# Single and combined changes in a 66-residue minibinder against a PH domain-containing protein

The target is a PH domain-containing protein from Actinomycetes, possibly one domain of a longer chain.

Target sequence: MAKNGPVYDRREQYDQIVSGLLDGERVIAVYDAIGAGTGFIGITDLRVIIQDKSFIGKKVALVSVPYSKISSVAVVSNKSFGGSFFSTSSIAVTAGTHVHEIEFRGSDKAHHVHNVVLWHITR

Starting binder sequence: EREVIHAFSRRTMDNLARIIREKYGDNPEAQELLAIVQENFGTQILPDEAVERLRRLGILLEAFAQ

Here is the predicted structure of the unmutated complex.
């Protein structure tokens, strides 16, 4: 069964992404991140959008990374099903020499983001 | 069991091969890595071990910077 429309964890994060979309740009997913450095990640048909919380004492930044600027994407996940409770996974998106690491609760979100990015950077 | 999947843009894959050919011709480990990169041009996915070796030699960062 095909799912239409974007997938998101939190409406507030989704709305923040939507408010800055380019004309004709479509959201694929907006996922809540765990950990201190990243709040959430959005993936669209044009770019990855990362809420970066690492800036000192400042407003949280939304960082746009167009697929054409992504040098690599890696996903780290556990394939074992024995310890699926509260499992986590992560991706690393490299743009130039800068690496954006995003950790997720569960494994499905990291793989989805990885697959979308992979599709765009291997075309 | 832990899985790591590394995917690279076409440009980065090309940069890796070019850097190794141009700057690492006398390095046997780098030449072995060149073969792995070329073998994986189609998928643009490199084994984790190969990526770590490229990183250790400084070739990976060099490819990203270009």

Structures and changes in binding alike are computed here; nothing is measured.

## Trial 1: p.His6Ser/p.Phe64His/p.Ala65Gln

The template, meaning the best design so far, is for now the starting binder. Its His6, in the first strand, packs against target Ala74. Phe64, in the last helix, lies on target Ser71, Ser72 and Thr94, and its neighbor Ala65 just grazes target Thr97. All three change at once.

The variant is far less likely to bind, by the model, and the template stays. No pose is predicted with confidence, so there are no new contacts to read. Swapping Phe64 for a smaller, more polar ring may cost packing, but the trial can't separate the three changes.

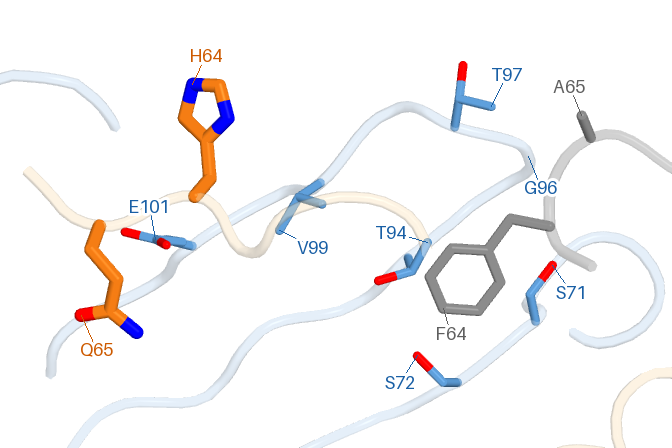
Close-up of p.Phe64His and p.Ala65Gln laid onto the earlier pose, with the old side chains gray, the new ones orange and target residues, including Ser71, Ser72, Thr94 and Thr97, blue. Throughout, dashed lines are the polar contacts of just the one model drawn; only those that persist from model to model count as bonds in the text.

## Trial 2: p.Glu1Lys/p.Val4Arg/p.Phe64Leu

Two of these changes sit in the binder's first strand. Glu1 pairs backbone to backbone with target Lys79, and Val4 packs on target Val76. The third replaces Phe64, the helix residue resting on target Ser71, Ser72 and Thr94.

By the model, this triple variant is far less likely to bind, and the template is unchanged. The prediction doesn't settle on a binding pose. Glu1Lys puts a positive charge near the target's own Lys79, which probably doesn't help, though the blame can't be assigned to one change.

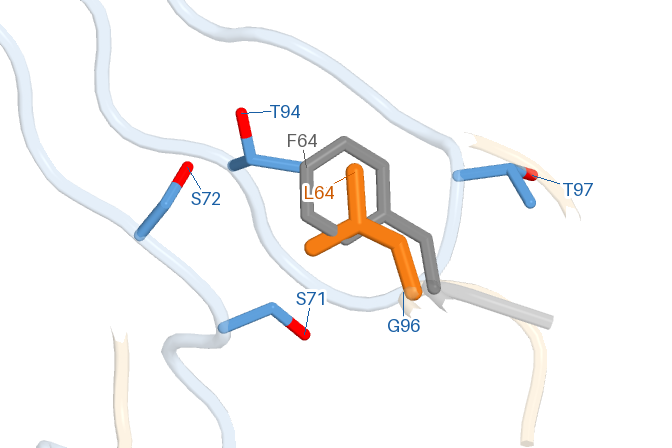
Close-up of p.Phe64Leu laid onto the earlier pose, near target Ser71, Ser72, Thr94 and Thr97.

## Trial 3: p.Leu61Arg/p.Phe64Leu/p.Ala65Lys

All three positions are in the last helix. In the template, Leu61 packs on target Thr97, Phe64 covers target Ser71, Ser72 and Thr94, and Ala65 makes only slight contact with Thr97.

The result is far less likely to bind, by the model, so the template carries on. Here the binder shifts on the target. Arg61 now packs on target Leu22 and its side chain hydrogen-bonds to the backbone of target Asp23; Leu64 makes only marginal contacts, and Lys65 has no steady one. Up in the first strand, Glu1 loses its pairing with Lys79, Val4 its packing on Val76, and Ile5 its backbone hydrogen bond to His114. Two added positive charges and a lost aromatic ring plausibly make the original site less favorable, but their shares are unknown.

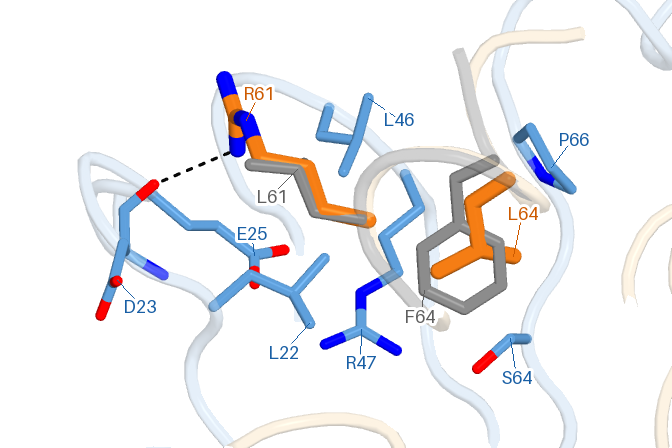
Close-up of p.Leu61Arg and p.Phe64Leu, with the old binder laid onto the new pose, near target Leu22, Asp23, Arg47 and Pro66.

## Trial 4: p.Ser9Gln

Ser9 is in the loop just after the binder's first strand. It pairs backbone to backbone with target Ser71 and also packs against it. This change is tested alone.

It leaves the binder far less likely to bind, by the model, and the template stays as it was. No trustworthy pose comes out, and the contacts don't explain why a longer but still uncharged polar side chain should matter so much.

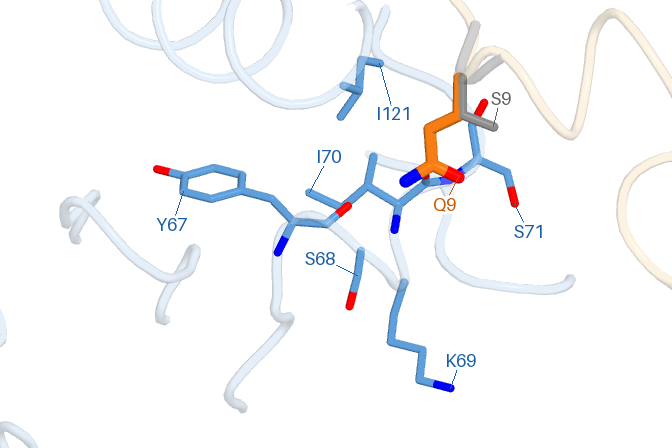
Close-up of p.Ser9Gln laid onto the earlier pose, near target Tyr67, Ile70, Ser71 and Ile121.

## Trial 5: p.Gln44Glu/p.Phe64Trp/p.Ala65Ser

Gln44, in a loop, packs on target Thr122. Phe64 and Ala65 are again the helix positions facing target Ser71, Ser72 and Thr94, and Thr97, respectively.

Once more the variant is far less likely to bind, by the model; the template holds. The predicted pose is too uncertain to interpret. Trp is aromatic like Phe but larger, so it may not fit the same space, though Glu44 and Ser65 changed alongside it.

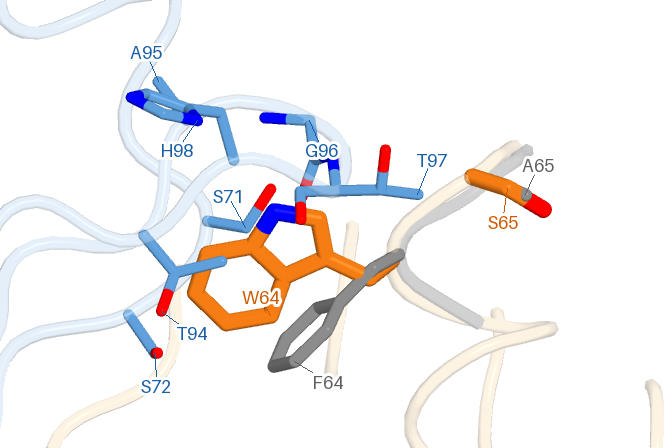
Close-up of p.Phe64Trp and p.Ala65Ser laid onto the earlier pose, near target Ser71, Ser72, Thr94 and Thr97.

## Trial 6: p.Ser9Tyr

This trial returns to Ser9, the loop residue that pairs with and packs on target Ser71, and puts a large aromatic side chain there.

By the model, the change makes binding far less likely, and the template is kept. Again no reliable pose emerges. Tyr is much bulkier than Ser, so crowding is a reasonable inference, but not one the prediction shows directly.

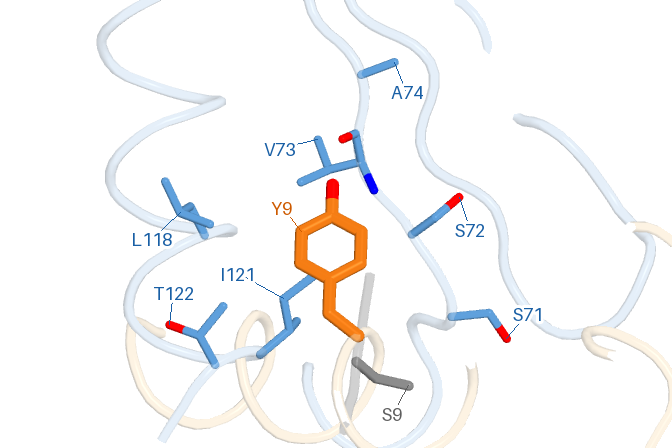
Close-up of p.Ser9Tyr laid onto the earlier pose, near target Ser71, Leu118, Ile121 and Thr122.

## Trial 7: p.Glu1Asp/p.Glu3Lys/p.Phe64Trp

Glu1 and Glu3 both belong to the first strand, where their backbones pair with target Lys79 and Ser77. Phe64 packs on target Ser71, Ser72 and Thr94. Asp keeps the charge of Glu1, Lys reverses that of Glu3, and Trp enlarges the ring at 64.

The outcome is a binder far less likely to bind, by the model, and the template doesn't move. The model offers no pose it is sure of. Losing a negative charge at position 3, on a strand that runs beside target Lys79, may hurt, but the combination hides which change matters.

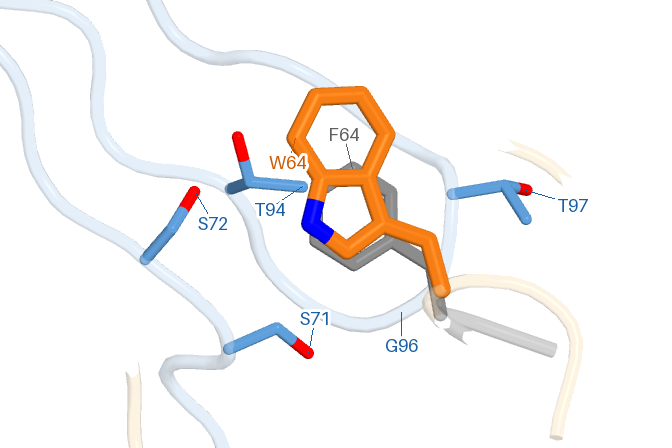
Close-up of p.Phe64Trp near target Ser71, Ser72, Thr94 and Thr97.

## Trial 8: p.Glu3Pro

Glu3 is changed by itself. Its contact with target Ser77 is a backbone-to-backbone hydrogen bond within the paired strands.

With Pro there, the design is far less likely to bind, by the model, so the template remains. No confident placement is found. Pro lacks the backbone N–H of other residues and suits strands poorly, which likely disturbs the pairing.

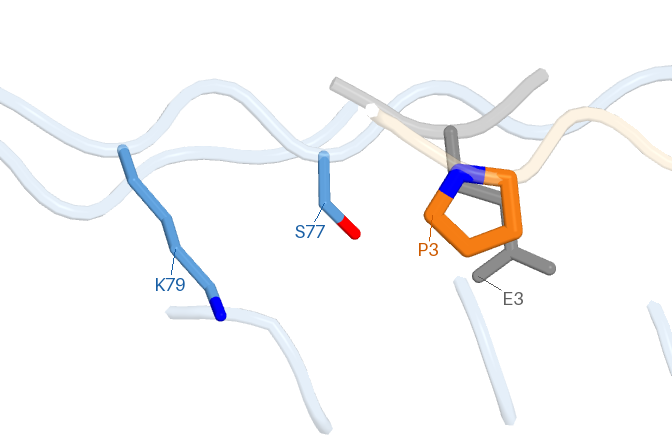
Close-up of p.Glu3Pro near target Ser77 and Lys79.

## Trial 9: p.Ala7Asp

Ala7, further along the first strand, pairs through its backbone with target Val73, while its small side chain packs on target Leu118.

Asp makes the binder far less likely to bind, by the model, and the template is retained. The pose is not predicted with any certainty. Placing a negative charge against greasy Leu118 is the probable problem.

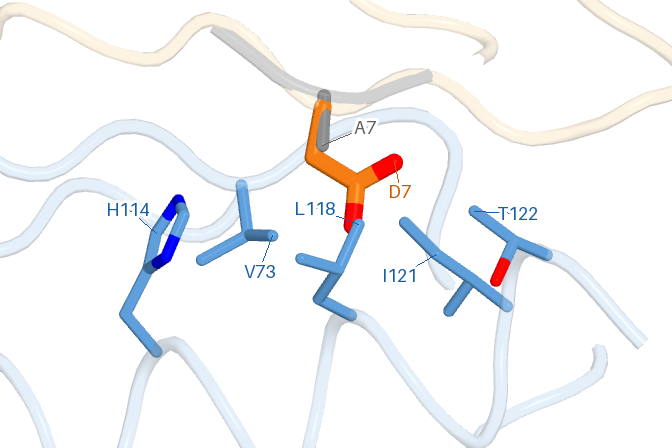
Close-up of p.Ala7Asp laid onto the earlier pose, near target Val73, His114 and Leu118.

## Trial 10: p.Phe64Tyr

Phe64 now changes alone, still starting from its packing on target Ser71, Ser72 and Thr94. Tyr keeps the ring and adds a hydroxyl.

This version is more likely to bind, by the model, and becomes the new template. Tyr64 keeps all three packing contacts, adds Thr97, and hydrogen-bonds to target Ser72. An aromatic ring with one polar group seems to suit this patch of Ser and Thr.

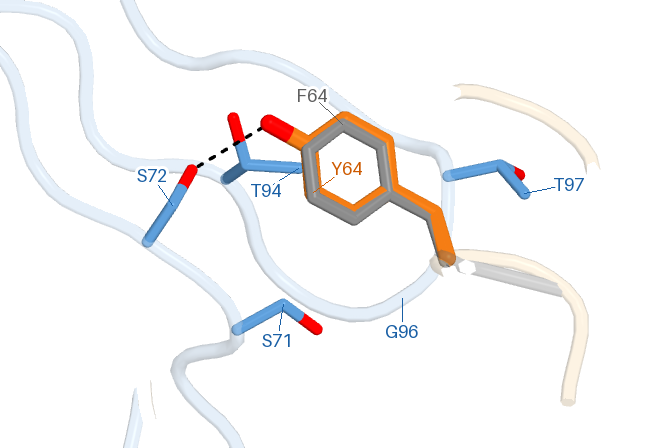
Close-up of p.Phe64Tyr near target Ser71, Ser72, Thr94 and Thr97.

## Trial 11: p.Arg2Asp/p.Phe8Asp/p.Tyr64Ala

Arg2 and Phe8, both in the first strand, pack on target Val76 and Ser72. Tyr64 has the packing and the hydrogen bond just described. The changes make two positions acidic and cut the third back to a methyl group.

The variant is far less likely to bind, by the model, and the Tyr64 template stands. There is no dependable pose. Both Phe8Asp and Tyr64Ala remove an aromatic ring from the interface, a likely loss of packing, though Arg2Asp may contribute too.

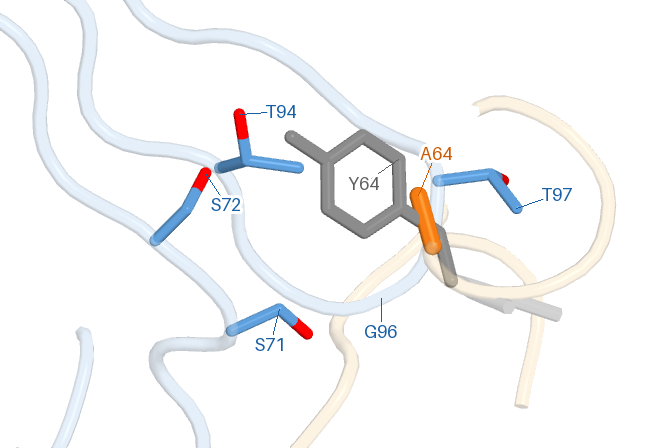
Close-up of p.Tyr64Ala laid onto the earlier pose, near target Ser71, Ser72, Thr94 and Thr97.

## Trial 12: p.Glu3Ile/p.Ser9Gln/p.Asp48Glu

In the current template, Glu3 forms a salt bridge with target Lys79 as well as its backbone bond with Ser77. Ser9 pairs with and packs on target Ser71. Asp48, in the third helix, has no steady target contact.

Together the changes give a design more likely to bind, by the model, and it becomes the template. Ile3 gives up the salt bridge, keeps the backbone bond, and packs on target His111. Gln9 keeps its Ser71 contacts, and its side chain hydrogen-bonds to the backbone of target Tyr67 and Ile70. Glu48 still touches nothing steadily, while the unchanged Arg2 now packs on target Asn78. The new contacts at 3 and 9 may explain the gain, but neither is isolated. Ser9Gln did badly alone in the starting design, so its effect appears to depend on its surroundings.

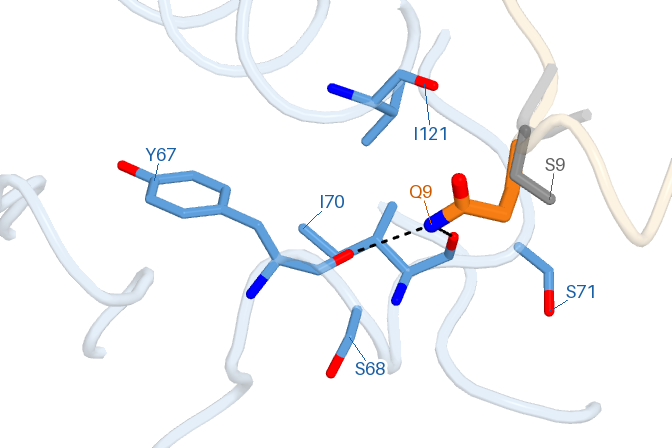
Close-up of p.Ser9Gln near target Tyr67, Ser68, Ile70 and Ser71.

## Trial 13: p.Arg11Phe

Arg11 lies in the first helix and has no steady contact with the target. It is replaced alone by Phe.

The design becomes far less likely to bind, by the model, and the template is not replaced. The binder adopts a different pose, in which Phe11 packs on target Lys69. The contacts don't show why the original pose is lost.

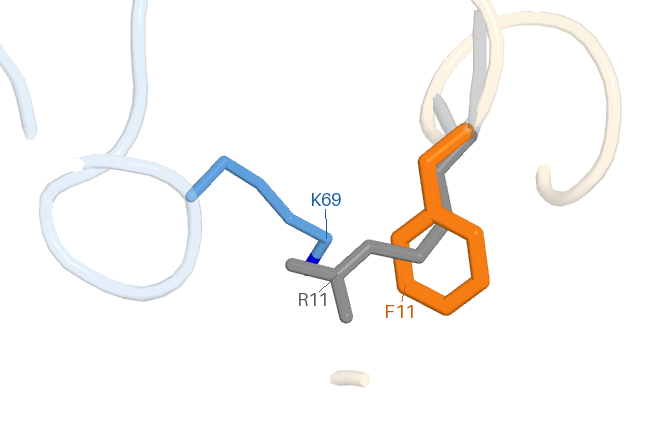
Close-up of p.Arg11Phe, with the old binder laid onto the new pose, near target Lys69.

## Trial 14: p.Ile5Val/p.Ala7Arg/p.Thr12Glu

Ile5 is a busy first-strand residue: its backbone bonds to target Val75 and His114, and its side chain packs on both. Ala7 pairs with target Val73. Thr12, in the first helix, hydrogen-bonds through its side chain to the backbone of target Ser71.

Changing all three makes binding far less likely, by the model; the template survives. No pose can be trusted. Ile5Val is a mild trim, so the large, charged Arg7 is a more natural suspect, especially as Asp7 fared badly alone, but Glu12 can't be excluded.

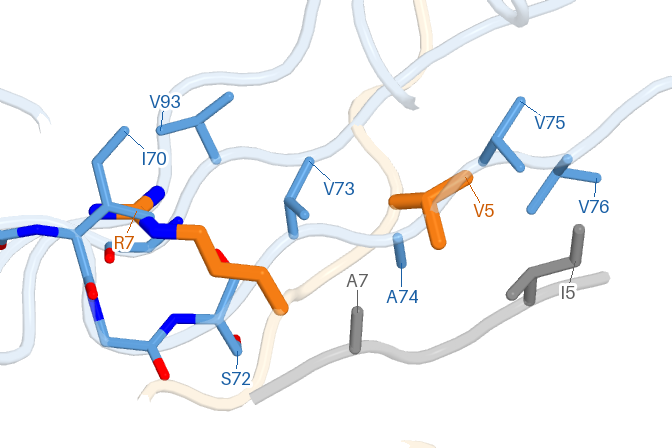
Close-up of p.Ile5Val and p.Ala7Arg laid onto the earlier pose, near target Val73, Ala74 and Val75.

## Trial 15: p.Arg11Phe/p.Gly25Pro/p.Gln38Glu

Phe11 is tried again, now with a loop change at Gly25 and a second-helix change at Gln38. None of the three original residues has a steady target contact.

The combination is far less likely to bind, by the model, and the template stays put. The pose differs again: Phe11 packs on target Pro66 and Lys69, while Pro25 and Glu38 make no steady contact. As with Phe11 alone, the contacts leave the move unexplained.

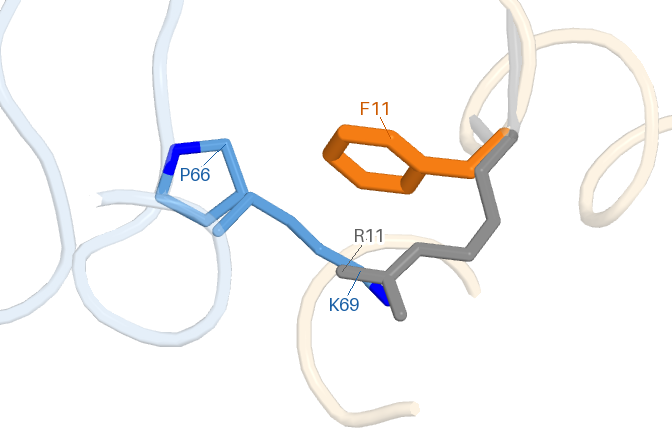
Close-up of p.Arg11Phe, with the old binder laid onto the new pose, near target Pro66 and Lys69.

## Trial 16: p.Thr43Ser

Thr43, in the loop beside Gln44, only brushes target Thr122. Ser removes one methyl group and keeps the hydroxyl.

The variant is about as likely to bind, by the model, so the template is kept. Ser43 brushes Thr122 just as Thr did. Arg2 loses its packing on target Asn78, with little apparent consequence.

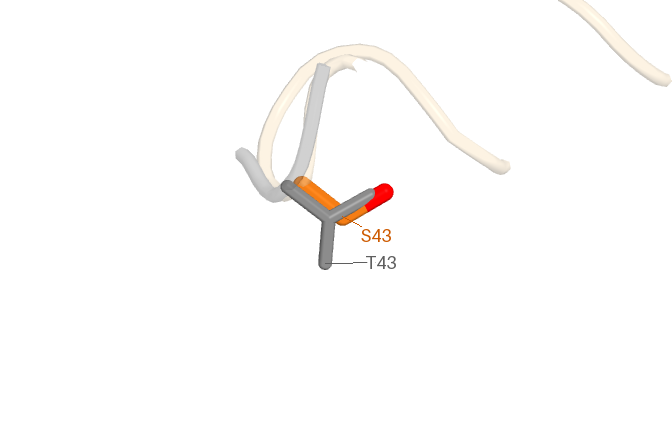
Close-up of p.Thr43Ser, with no target residue close enough to be drawn.

## Trial 17: p.Arg11Phe/p.Gly42Arg/p.Thr43Ser

This trial combines Phe11 and Ser43 with a new loop change, Gly42Arg. In the template, Arg11 and Gly42 have no steady target contact, and Thr43 only brushes Thr122.

The triple variant is more likely to bind, by the model, and replaces the template. Phe11 now packs on target Ser71, and Gln9 adds packing on target Ile121. Arg42 makes no steady contact, Ser43 is much as before, and Arg2 again loses Asn78. The extra packing by Phe11 may help, but the contacts don't show why this combination holds the pose when Phe11 alone does not.

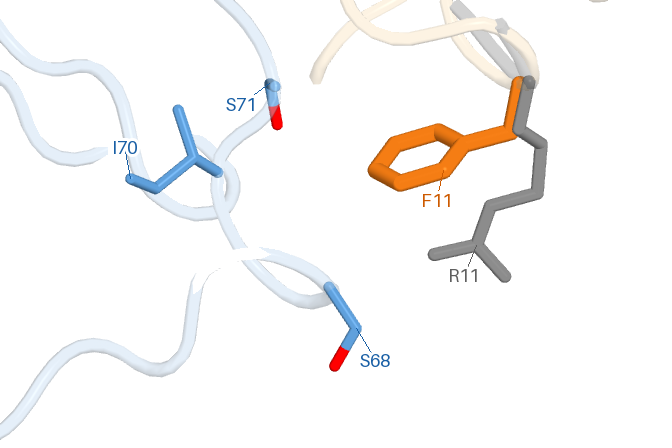
Close-up of p.Arg11Phe near target Ser68, Ile70 and Ser71.

## The overall best design

The last template is the best of the series, and by the model it is far more likely to bind than the starting design. It carries p.Glu3Ile/p.Ser9Gln/p.Arg11Phe/p.Gly42Arg/p.Thr43Ser/p.Asp48Glu/p.Phe64Tyr.

Final binder sequence: ERIVIHAFQRFTMDNLARIIREKYGDNPEAQELLAIVQENFRSQILPEEAVERLRRLGILLEAYAQ

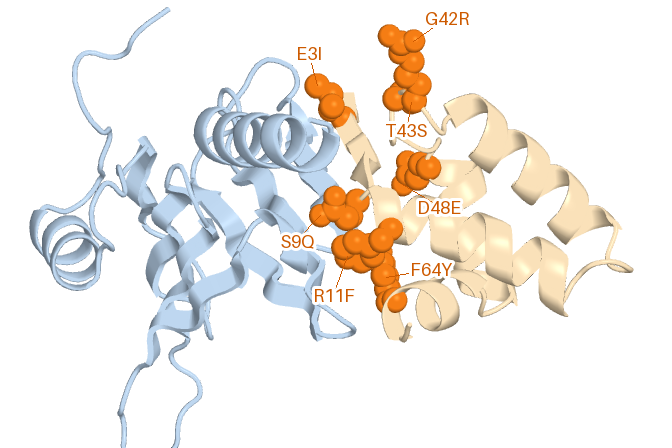
The whole final complex, with the target pale blue, the binder pale orange and the side chains that differ from the start shown as orange spheres.

## What this target wants from a binder

The predictions favor a binder whose first strand pairs with target residues 71 to 79. Binder positions 1, 3, 5, 7 and 9 supply the backbone bonds, so Pro is best avoided there, as position 3 suggests. Ile5 combines pairing with packing on Val75 and His114. Position 7 favors a small, uncharged residue: Asp fails alone, and Arg fails in company. Val4, His6 and Phe8 add packing on Val76, Ala74 and Ser72; charged replacements at 4 and 8 appear only in failed combinations.

Position 3 accepts Ile, which trades a salt bridge to Lys79 for packing on His111. At position 9, Gln can reach the backbone of Tyr67 and Ile70, but only in the later background does it do well; Tyr is disfavored.

In the last helix, position 64 gives the clearest lesson. Tyr improves on Phe in a clean comparison, packing on Ser71, Ser72, Thr94 and Thr97 and bonding to Ser72. His, Leu, Trp and Ala all do badly there, though always alongside other changes. Leu61 supports it by packing on Thr97.

Thr12 and Gln44 use polar side chains to reach the target's backbone, at Ser71 and Ile121, and seem worth keeping. Phe11 needs caution: it packs on Ser71 in the best design, yet goes with a different pose in two other trials. The roles of Arg42, Ser43 and Glu48 remain open, since none makes a firm contact.